# Designing a minibinder for a PhoU domain-containing protein

The target is a PhoU domain-containing protein from a Synergistaceae bacterium.

Target sequence: MGPRFLDRNLIPASPIAAVEAVRKELVRMGLLTLDMIRDVRTAFLENDRRMIDQVLQTEKVVNELTREIMSFSTDLMQVSLPPVLSSSLSFYVNGVGDVERIGDHAENLIELYEYKIEHNLTFSDLATKEFEVMMDLSEKAVRLSVEALDTADDMKAKQVLKLEDEIDAMERDLRKRHIDRLNQGVCNPGAGVIFIDILSNLERVGDHANNIALIVKDINVIRGKEA

Starting binder: MKYSKKIDLKEVVNKYASISEKIKKNGGDFSDEEKKEIIEEIKEVIELLENGLYLSPSGNEYTEEDIKALLNWFYKLERDWLEQ

All structures and binding effects described here come from computation, and none has been measured.

## 1. What follows from changing alanine 69 to lysine and leucine 70 to alanine?

In the binder's third helix, Ala69 sits against the target's Ile179 and Leu182, and Leu70 against its Leu182, Pro189 and Val193. Predicted affinity decreases sharply, so the starting design remains the incumbent. The mutant has no reliable placement on the target. A charge beside this nonpolar patch or the loss of leucine's bulk could be responsible.

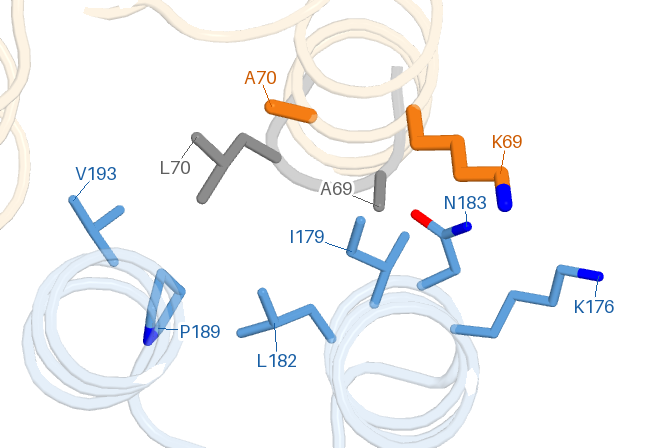
Alanine 69 to lysine and leucine 70 to alanine near target Ile179, Leu182 and Pro189, with old side chains gray, new ones orange and target residues blue. Here and below, any dashes link polar atoms that lie close in one sampled model; some don't hold up in repeat predictions, and the text doesn't count them.

## 2. What does asparagine 14 to aspartate do?

Asn14, in the binder's first helix, hydrogen-bonds to the target's Tyr115. Predicted affinity is essentially unchanged, and the incumbent stays. Aspartate keeps that bond and adds one to target His119, while binder Asn60 loses touch with target Ser200. The similarly sized side chains seem interchangeable here.

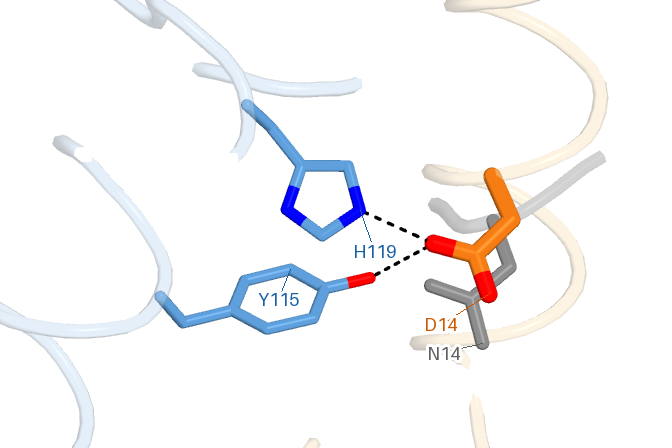
Asparagine 14 to aspartate beside target Tyr115 and His119.

## 3. How do leucine 9 to lysine and asparagine 72 to threonine fare?

The binder's Leu9, in the first helix, only grazes target Val193, and its Asn72, in the third, just brushes target Asn183. The mutant comes out behind in the prediction and is dropped. Its binding position is uncertain. Lysine may suit the nonpolar valine poorly, but such light contacts explain little.

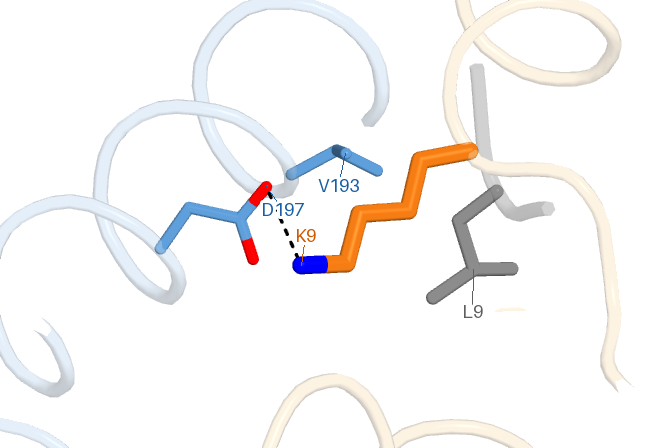
Leucine 9 to lysine near target Val193 and Asp197.

## 4. What happens with tyrosine 16 to tryptophan?

Tyr16, in the binder's first helix, rests against Asn188 and Pro189 of the target. The substitution is predicted to strengthen binding, and this mutant becomes the incumbent. Tryptophan keeps the proline contact and hydrogen-bonds to Asn188. Its indole probably suits the spot by combining a broad nonpolar face with a hydrogen-bond donor.

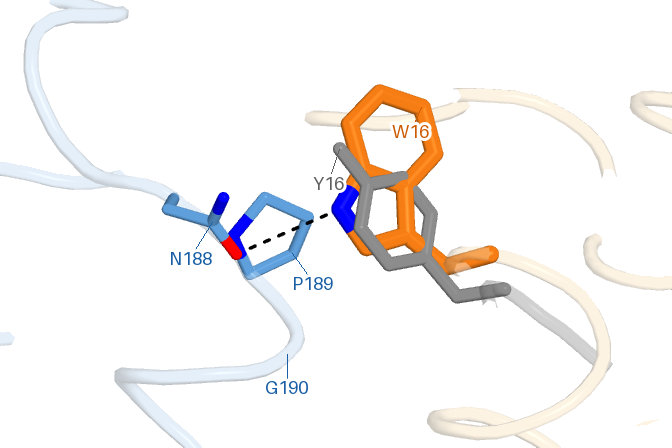
Tyrosine 16 to tryptophan beside target Asn188, Pro189 and Gly190.

## 5. What of serine 58 to glutamate, glutamate 65 to isoleucine and tryptophan 73 to phenylalanine?

Ser58, in a binder loop, touches target Asn108 and hydrogen-bonds to target Asp197 and Asn201. In the third helix, Glu65 meets target Ile179, while Trp73 covers target Leu182 and Pro189 and bonds to the backbone of target Cys187.

Predicted affinity is far lower, and the incumbent holds. No dependable complex emerges. Glutamate could repel Asp197, and phenylalanine cannot donate tryptophan's hydrogen bond, but the effects cannot be separated.

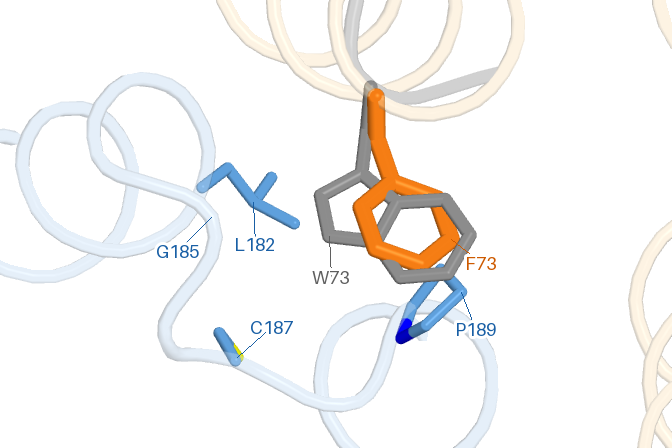
Tryptophan 73 to phenylalanine, overlaid on the earlier design's pose, near target Leu182, Cys187 and Pro189.

## 6. What does alanine 69 to glutamine do alone?

The binder's Ala69 points its methyl group at target Ile179 and Leu182. This substitution is predicted to weaken binding greatly and is discarded. The mutant cannot be placed with confidence. A long, polar side chain probably fits badly in this close, nonpolar space, which may also apply to the earlier lysine.

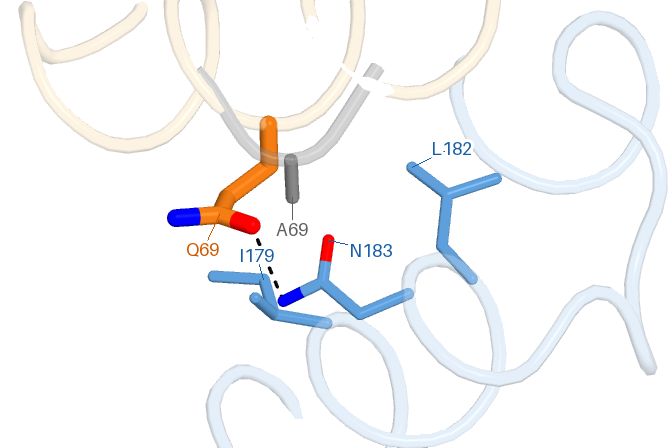
Alanine 69 to glutamine near target Ile179, Leu182 and Asn183.

## 7. How do asparagine 14 to lysine, glutamate 21 to valine and isoleucine 23 to tyrosine combine?

All lie in the binder's first helix. In the incumbent, Asn14 hydrogen-bonds to both Tyr115 and His119 of the target, while Glu21 and Ile23 make no lasting contact.

The mutant comes out far behind in the prediction and is set aside. Lysine loses those bonds and only skims His119, and positions 21 and 23 stay off the interface. Nearby contacts shift, with binder Trp16 reaching target Gly190 and binder Val13 leaving it. The lost bonds may matter, as may changes within the helix.

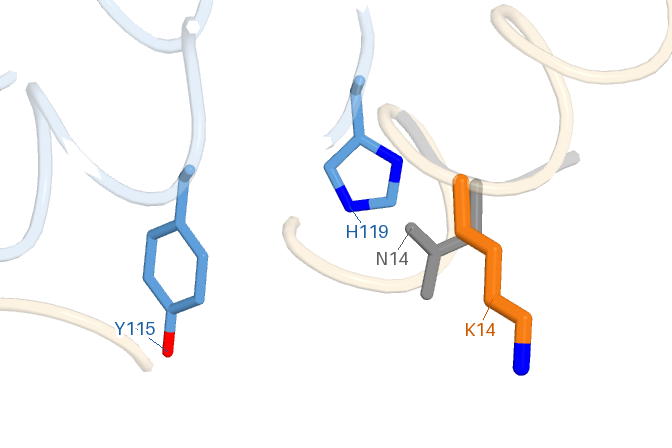
Asparagine 14 to lysine beside target Tyr115 and His119.

## 8. What comes of valine 13 to asparagine, serine 56 to methionine and phenylalanine 74 to leucine?

The binder's first-helix Val13 nestles among target Tyr115, Gly190 and Val193. Its loop residue Ser56 hydrogen-bonds to target Asp197, and its third-helix Phe74 touches target Pro189.

Predicted affinity decreases steeply, leaving the incumbent in place. The docking is unreliable. Added polarity at 13, a missing hydroxyl at 56 or a missing ring at 74 could each contribute.

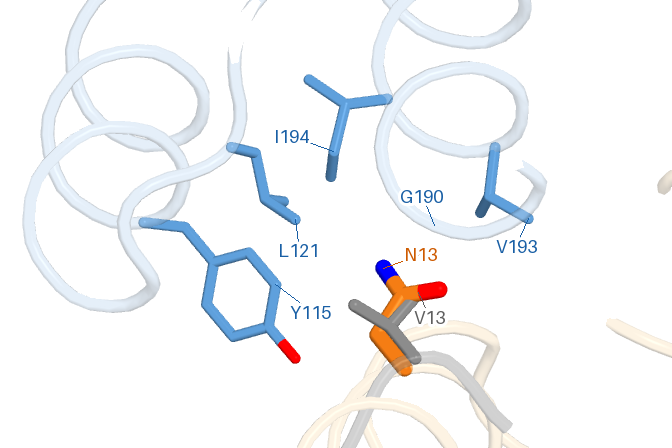
Valine 13 to asparagine, overlaid on the earlier design's pose, near target Tyr115, Gly190 and Val193.

## 9. What about asparagine 14 to phenylalanine and asparagine 60 to lysine?

The binder's Asn14 hydrogen-bonds to target Tyr115 and His119, and its loop residue Asn60 to target Asp197. The pair is predicted to weaken binding severely and is not kept. No convincing arrangement is found. Phenylalanine's ring cannot make asparagine's bonds, and lysine, though it might pair with Asp197, could be repelled by target Arg204.

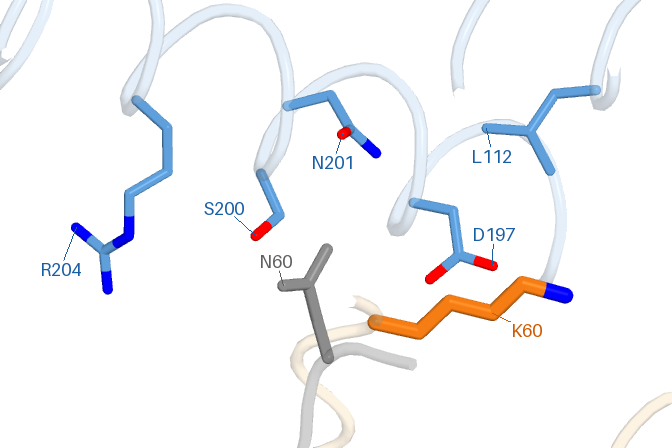
Asparagine 60 to lysine near target Asp197, Ser200 and Arg204.

## 10. How do proline 57 to leucine and alanine 69 to leucine fare?

Pro57, in the binder's loop, lies against target Leu112, Val193 and Asp197, and binder Ala69 against target Ile179 and Leu182. Predicted affinity is much lower, so the incumbent stands. The mutant's position is unresolved. Both sites stay nonpolar, which suggests a problem of shape: leucine may loosen the loop at 57 or crowd the target at 69.

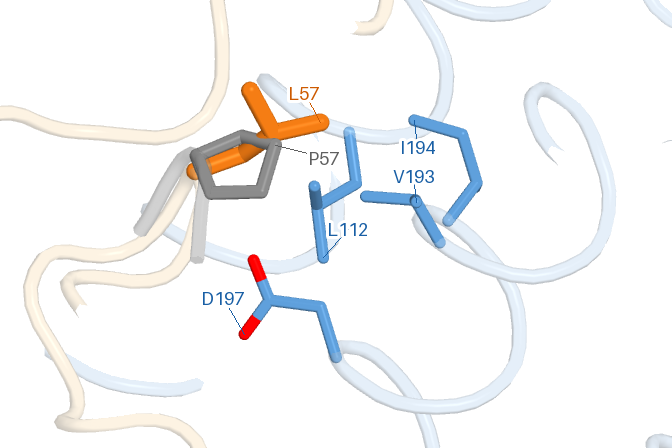
Proline 57 to leucine near target Leu112, Val193 and Asp197.

## 11. What happens with proline 57 to lysine and leucine 70 to glycine?

The binder's Pro57 and Leu70 both touch target Val193, with Pro57 also meeting target Leu112 and Leu70 target Leu182 and Pro189. The mutant falls far behind in the prediction and is dropped. It yields no trustworthy complex. Lysine lacks proline's rigidity, while glycine removes a nonpolar side chain and tends to destabilize helices, so either could be the cause.

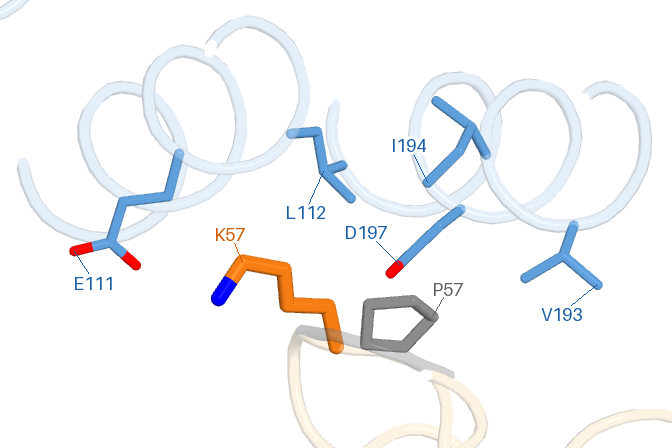
Proline 57 to lysine near target Glu111, Leu112, Val193 and Asp197.

## 12. What do aspartate 66 to glutamate and alanine 69 to isoleucine do together?

In the binder's third helix, Asp66 forms a salt bridge with target Arg175, a turn away from where Ala69 meets target Ile179 and Leu182. Predicted affinity decreases greatly, and neither substitution is kept.

Glutamate preserves the salt bridge and reaches Ile179, and isoleucine adds a contact with target Asn183. However, binder Glu65 leaves Ile179 and binder Leu70 leaves Leu182. Given the glutamine result, extra bulk at 69 may be displacing the helix.

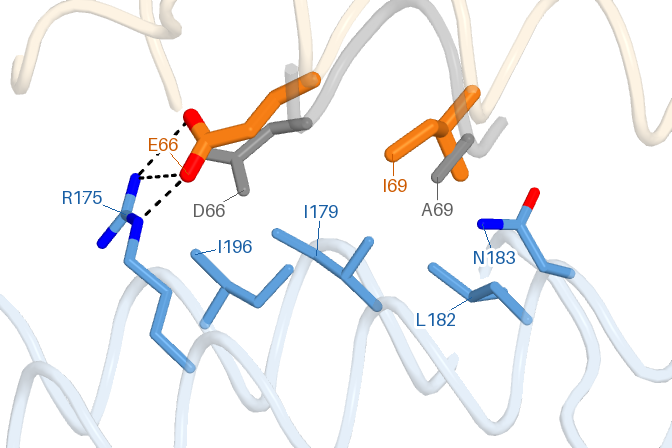
Aspartate 66 to glutamate and alanine 69 to isoleucine near target Arg175, Ile179 and Leu182.

## 13. What follows from asparagine 14 to phenylalanine and serine 58 to isoleucine?

Both binder side chains make hydrogen bonds, Asn14 to target Tyr115 and His119, and Ser58 to target Asp197 and Asn201. The substitutions are predicted to weaken binding markedly, so the incumbent remains. The binding geometry is uncertain. Nonpolar replacements plausibly leave polar target groups without partners at either site.

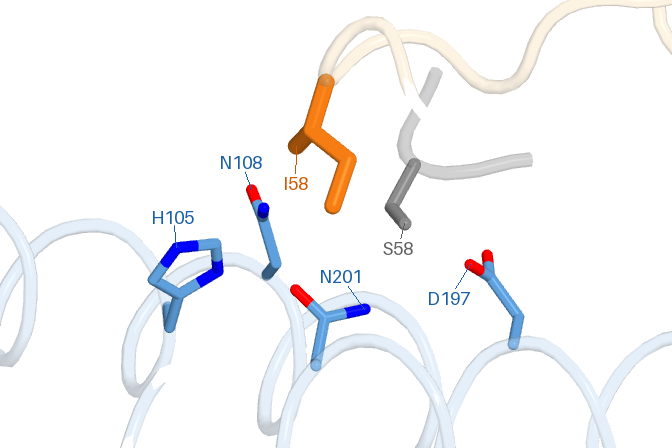
Serine 58 to isoleucine, overlaid on the earlier design's pose, near target Asn108, Asp197 and Asn201.

## 14. How do serine 58 to threonine, asparagine 60 to tyrosine and aspartate 66 to glutamate combine?

The binder's Ser58 bonds to target Asp197 and Asn201, its Asn60 to Asp197, and its Asp66 pairs with target Arg175. Predicted affinity increases, making this mutant the incumbent.

Threonine retains serine's bonds and adds close contact with target Leu112 and Asp197. Tyrosine trades the Asp197 bond for one to target His105 and lies against target Ser200 and Arg204. Glutamate keeps the salt bridge and touches target Ile179, as in mutant 12, deepening the suspicion of isoleucine there. Wider contact with polar pairing largely intact probably helps, though no single substitution can take the credit.

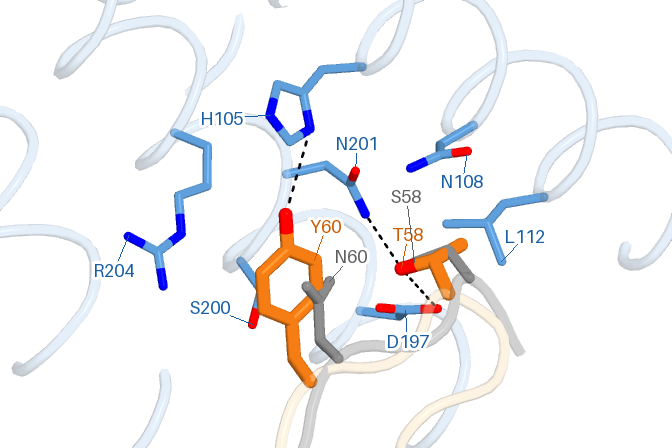
Serine 58 to threonine and asparagine 60 to tyrosine near target His105, Asp197, Asn201 and Arg204.

## 15. What comes of valine 13 to histidine and tyrosine 60 to tryptophan?

The binder's Val13 fits against target Tyr115, Gly190 and Val193, while its Tyr60 bonds to target His105. Predicted affinity is far lower, and the incumbent is retained. The mutant has no well-supported placement. Histidine may be too large or polar for valine's site, and tryptophan lacks the hydroxyl that probably reaches His105.

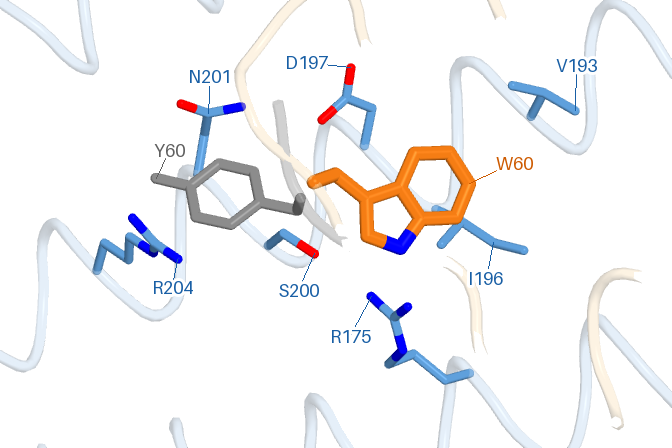
Tyrosine 60 to tryptophan near target Asp197, Ser200 and Arg204.

## 16. What about asparagine 14 to aspartate with tyrosine 62 to methionine?

The binder's Asn14 bonds to target Tyr115 and His119, and its loop residue Tyr62 rests against target Val193 and Ile196. The mutant comes out ahead in the prediction and takes over as incumbent.

Aspartate makes the same bonds, while methionine touches only Ile196. Aspartate alone was neutral earlier, hinting that flexible methionine fits this nonpolar spot better. That test used a different background, however, and the contacts show no obvious gain.

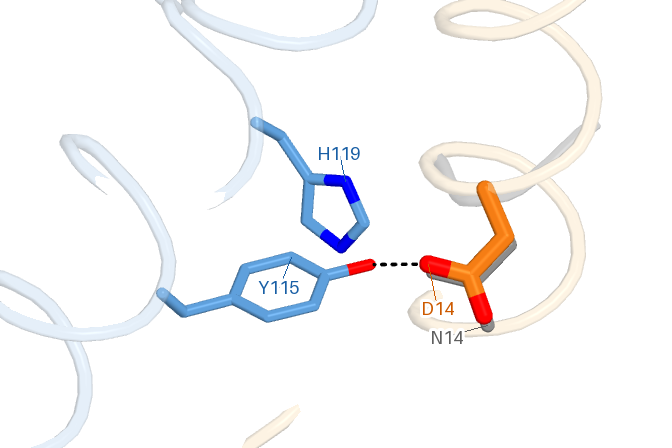
Asparagine 14 to aspartate beside target Tyr115 and His119.

## 17. What do asparagine 26 to serine and tyrosine 54 to histidine do?

Neither Asn26, in the binder's first helix, nor Tyr54, in its second strand, touches the target consistently. Predicted affinity is higher, and both substitutions pass into a new incumbent. The new residues also stay off the interface, so contacts do not explain the gain. An effect on the binder's own fold is possible.

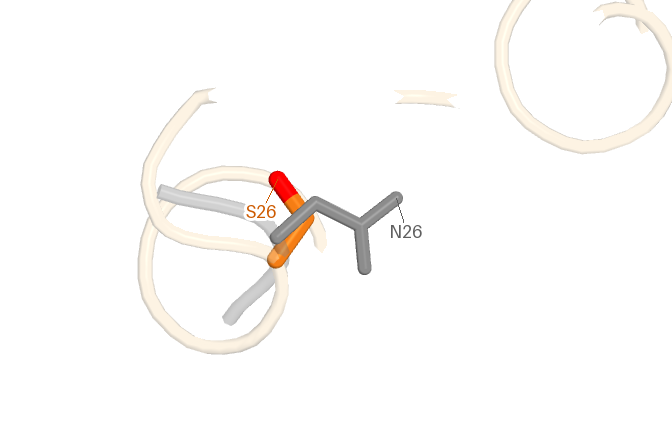
Asparagine 26 to serine, with no target residue close enough to draw.

## 18. How do valine 13 to asparagine and methionine 62 to tyrosine fare?

The binder's Val13 contacts target Tyr115, Gly190 and Val193, and its Met62 contacts target Ile196. The pair is predicted to weaken binding substantially and is discarded.

Tyrosine still meets Ile196, and asparagine keeps valine's neighbours while bonding to the Gly190 backbone. Yet binder Leu9 leaves Val193, binder Lys10 loses its backbone bond to Tyr115, and binder Asp14 loses its bond to target His119. A polar residue at 13 may unsettle the first helix, though the return to tyrosine could also contribute.

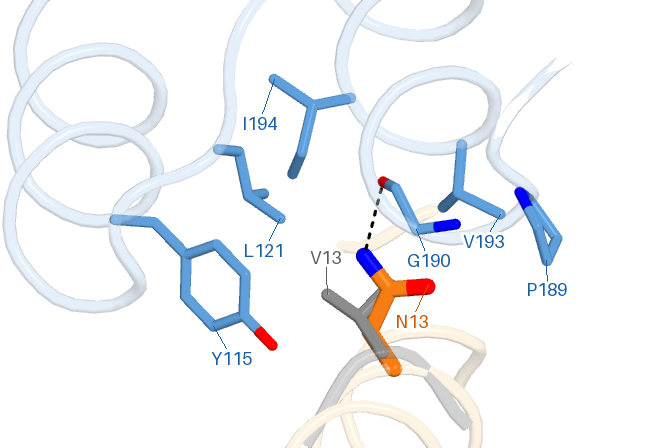
Valine 13 to asparagine near target Tyr115, Gly190 and Val193.

## The resulting design

Mutant 17 is the best overall, with a confidently modelled interface and much higher predicted affinity than the start. It carries Asp14, Trp16, Ser26, His54, Thr58, Tyr60, Met62 and Glu66.

Final binder: MKYSKKIDLKEVVDKWASISEKIKKSGGDFSDEEKKEIIEEIKEVIELLENGLHLSPTGYEMTEEEIKALLNWFYKLERDWLEQ

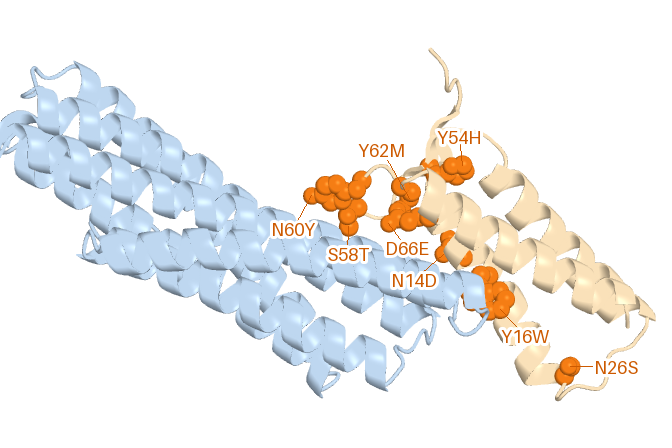
The whole final complex, with the target pale blue, the binder pale orange and side chains that differ from the start as orange spheres.

## What this target wants from a binder

Along the binder's first helix, the predictions favor nonpolar Leu9 and Val13 against target Val193, asparagine or aspartate at 14 for target Tyr115 and His119, and tryptophan at 16 for target Asn188 and Pro189.

In the loop, they favor small hydroxyl side chains at 56 and 58 around target Asp197, with proline between them. Tyrosine at 60 reaches target His105, and methionine at 62 meets target Ile196.

In the third helix, they favor an acid at 66 for target Arg175 and little bulk at 69. Leu70, Trp73 and Phe74 cover the target's nonpolar surface around Leu182 and Pro189.

The predictions argue against enlarging Ala69, making position 13 polar, replacing Pro57, shrinking Leu70 or giving up the hydrogen bonds at 14 and 58. Only the first warning has a lone substitution behind it, so the others are more tentative.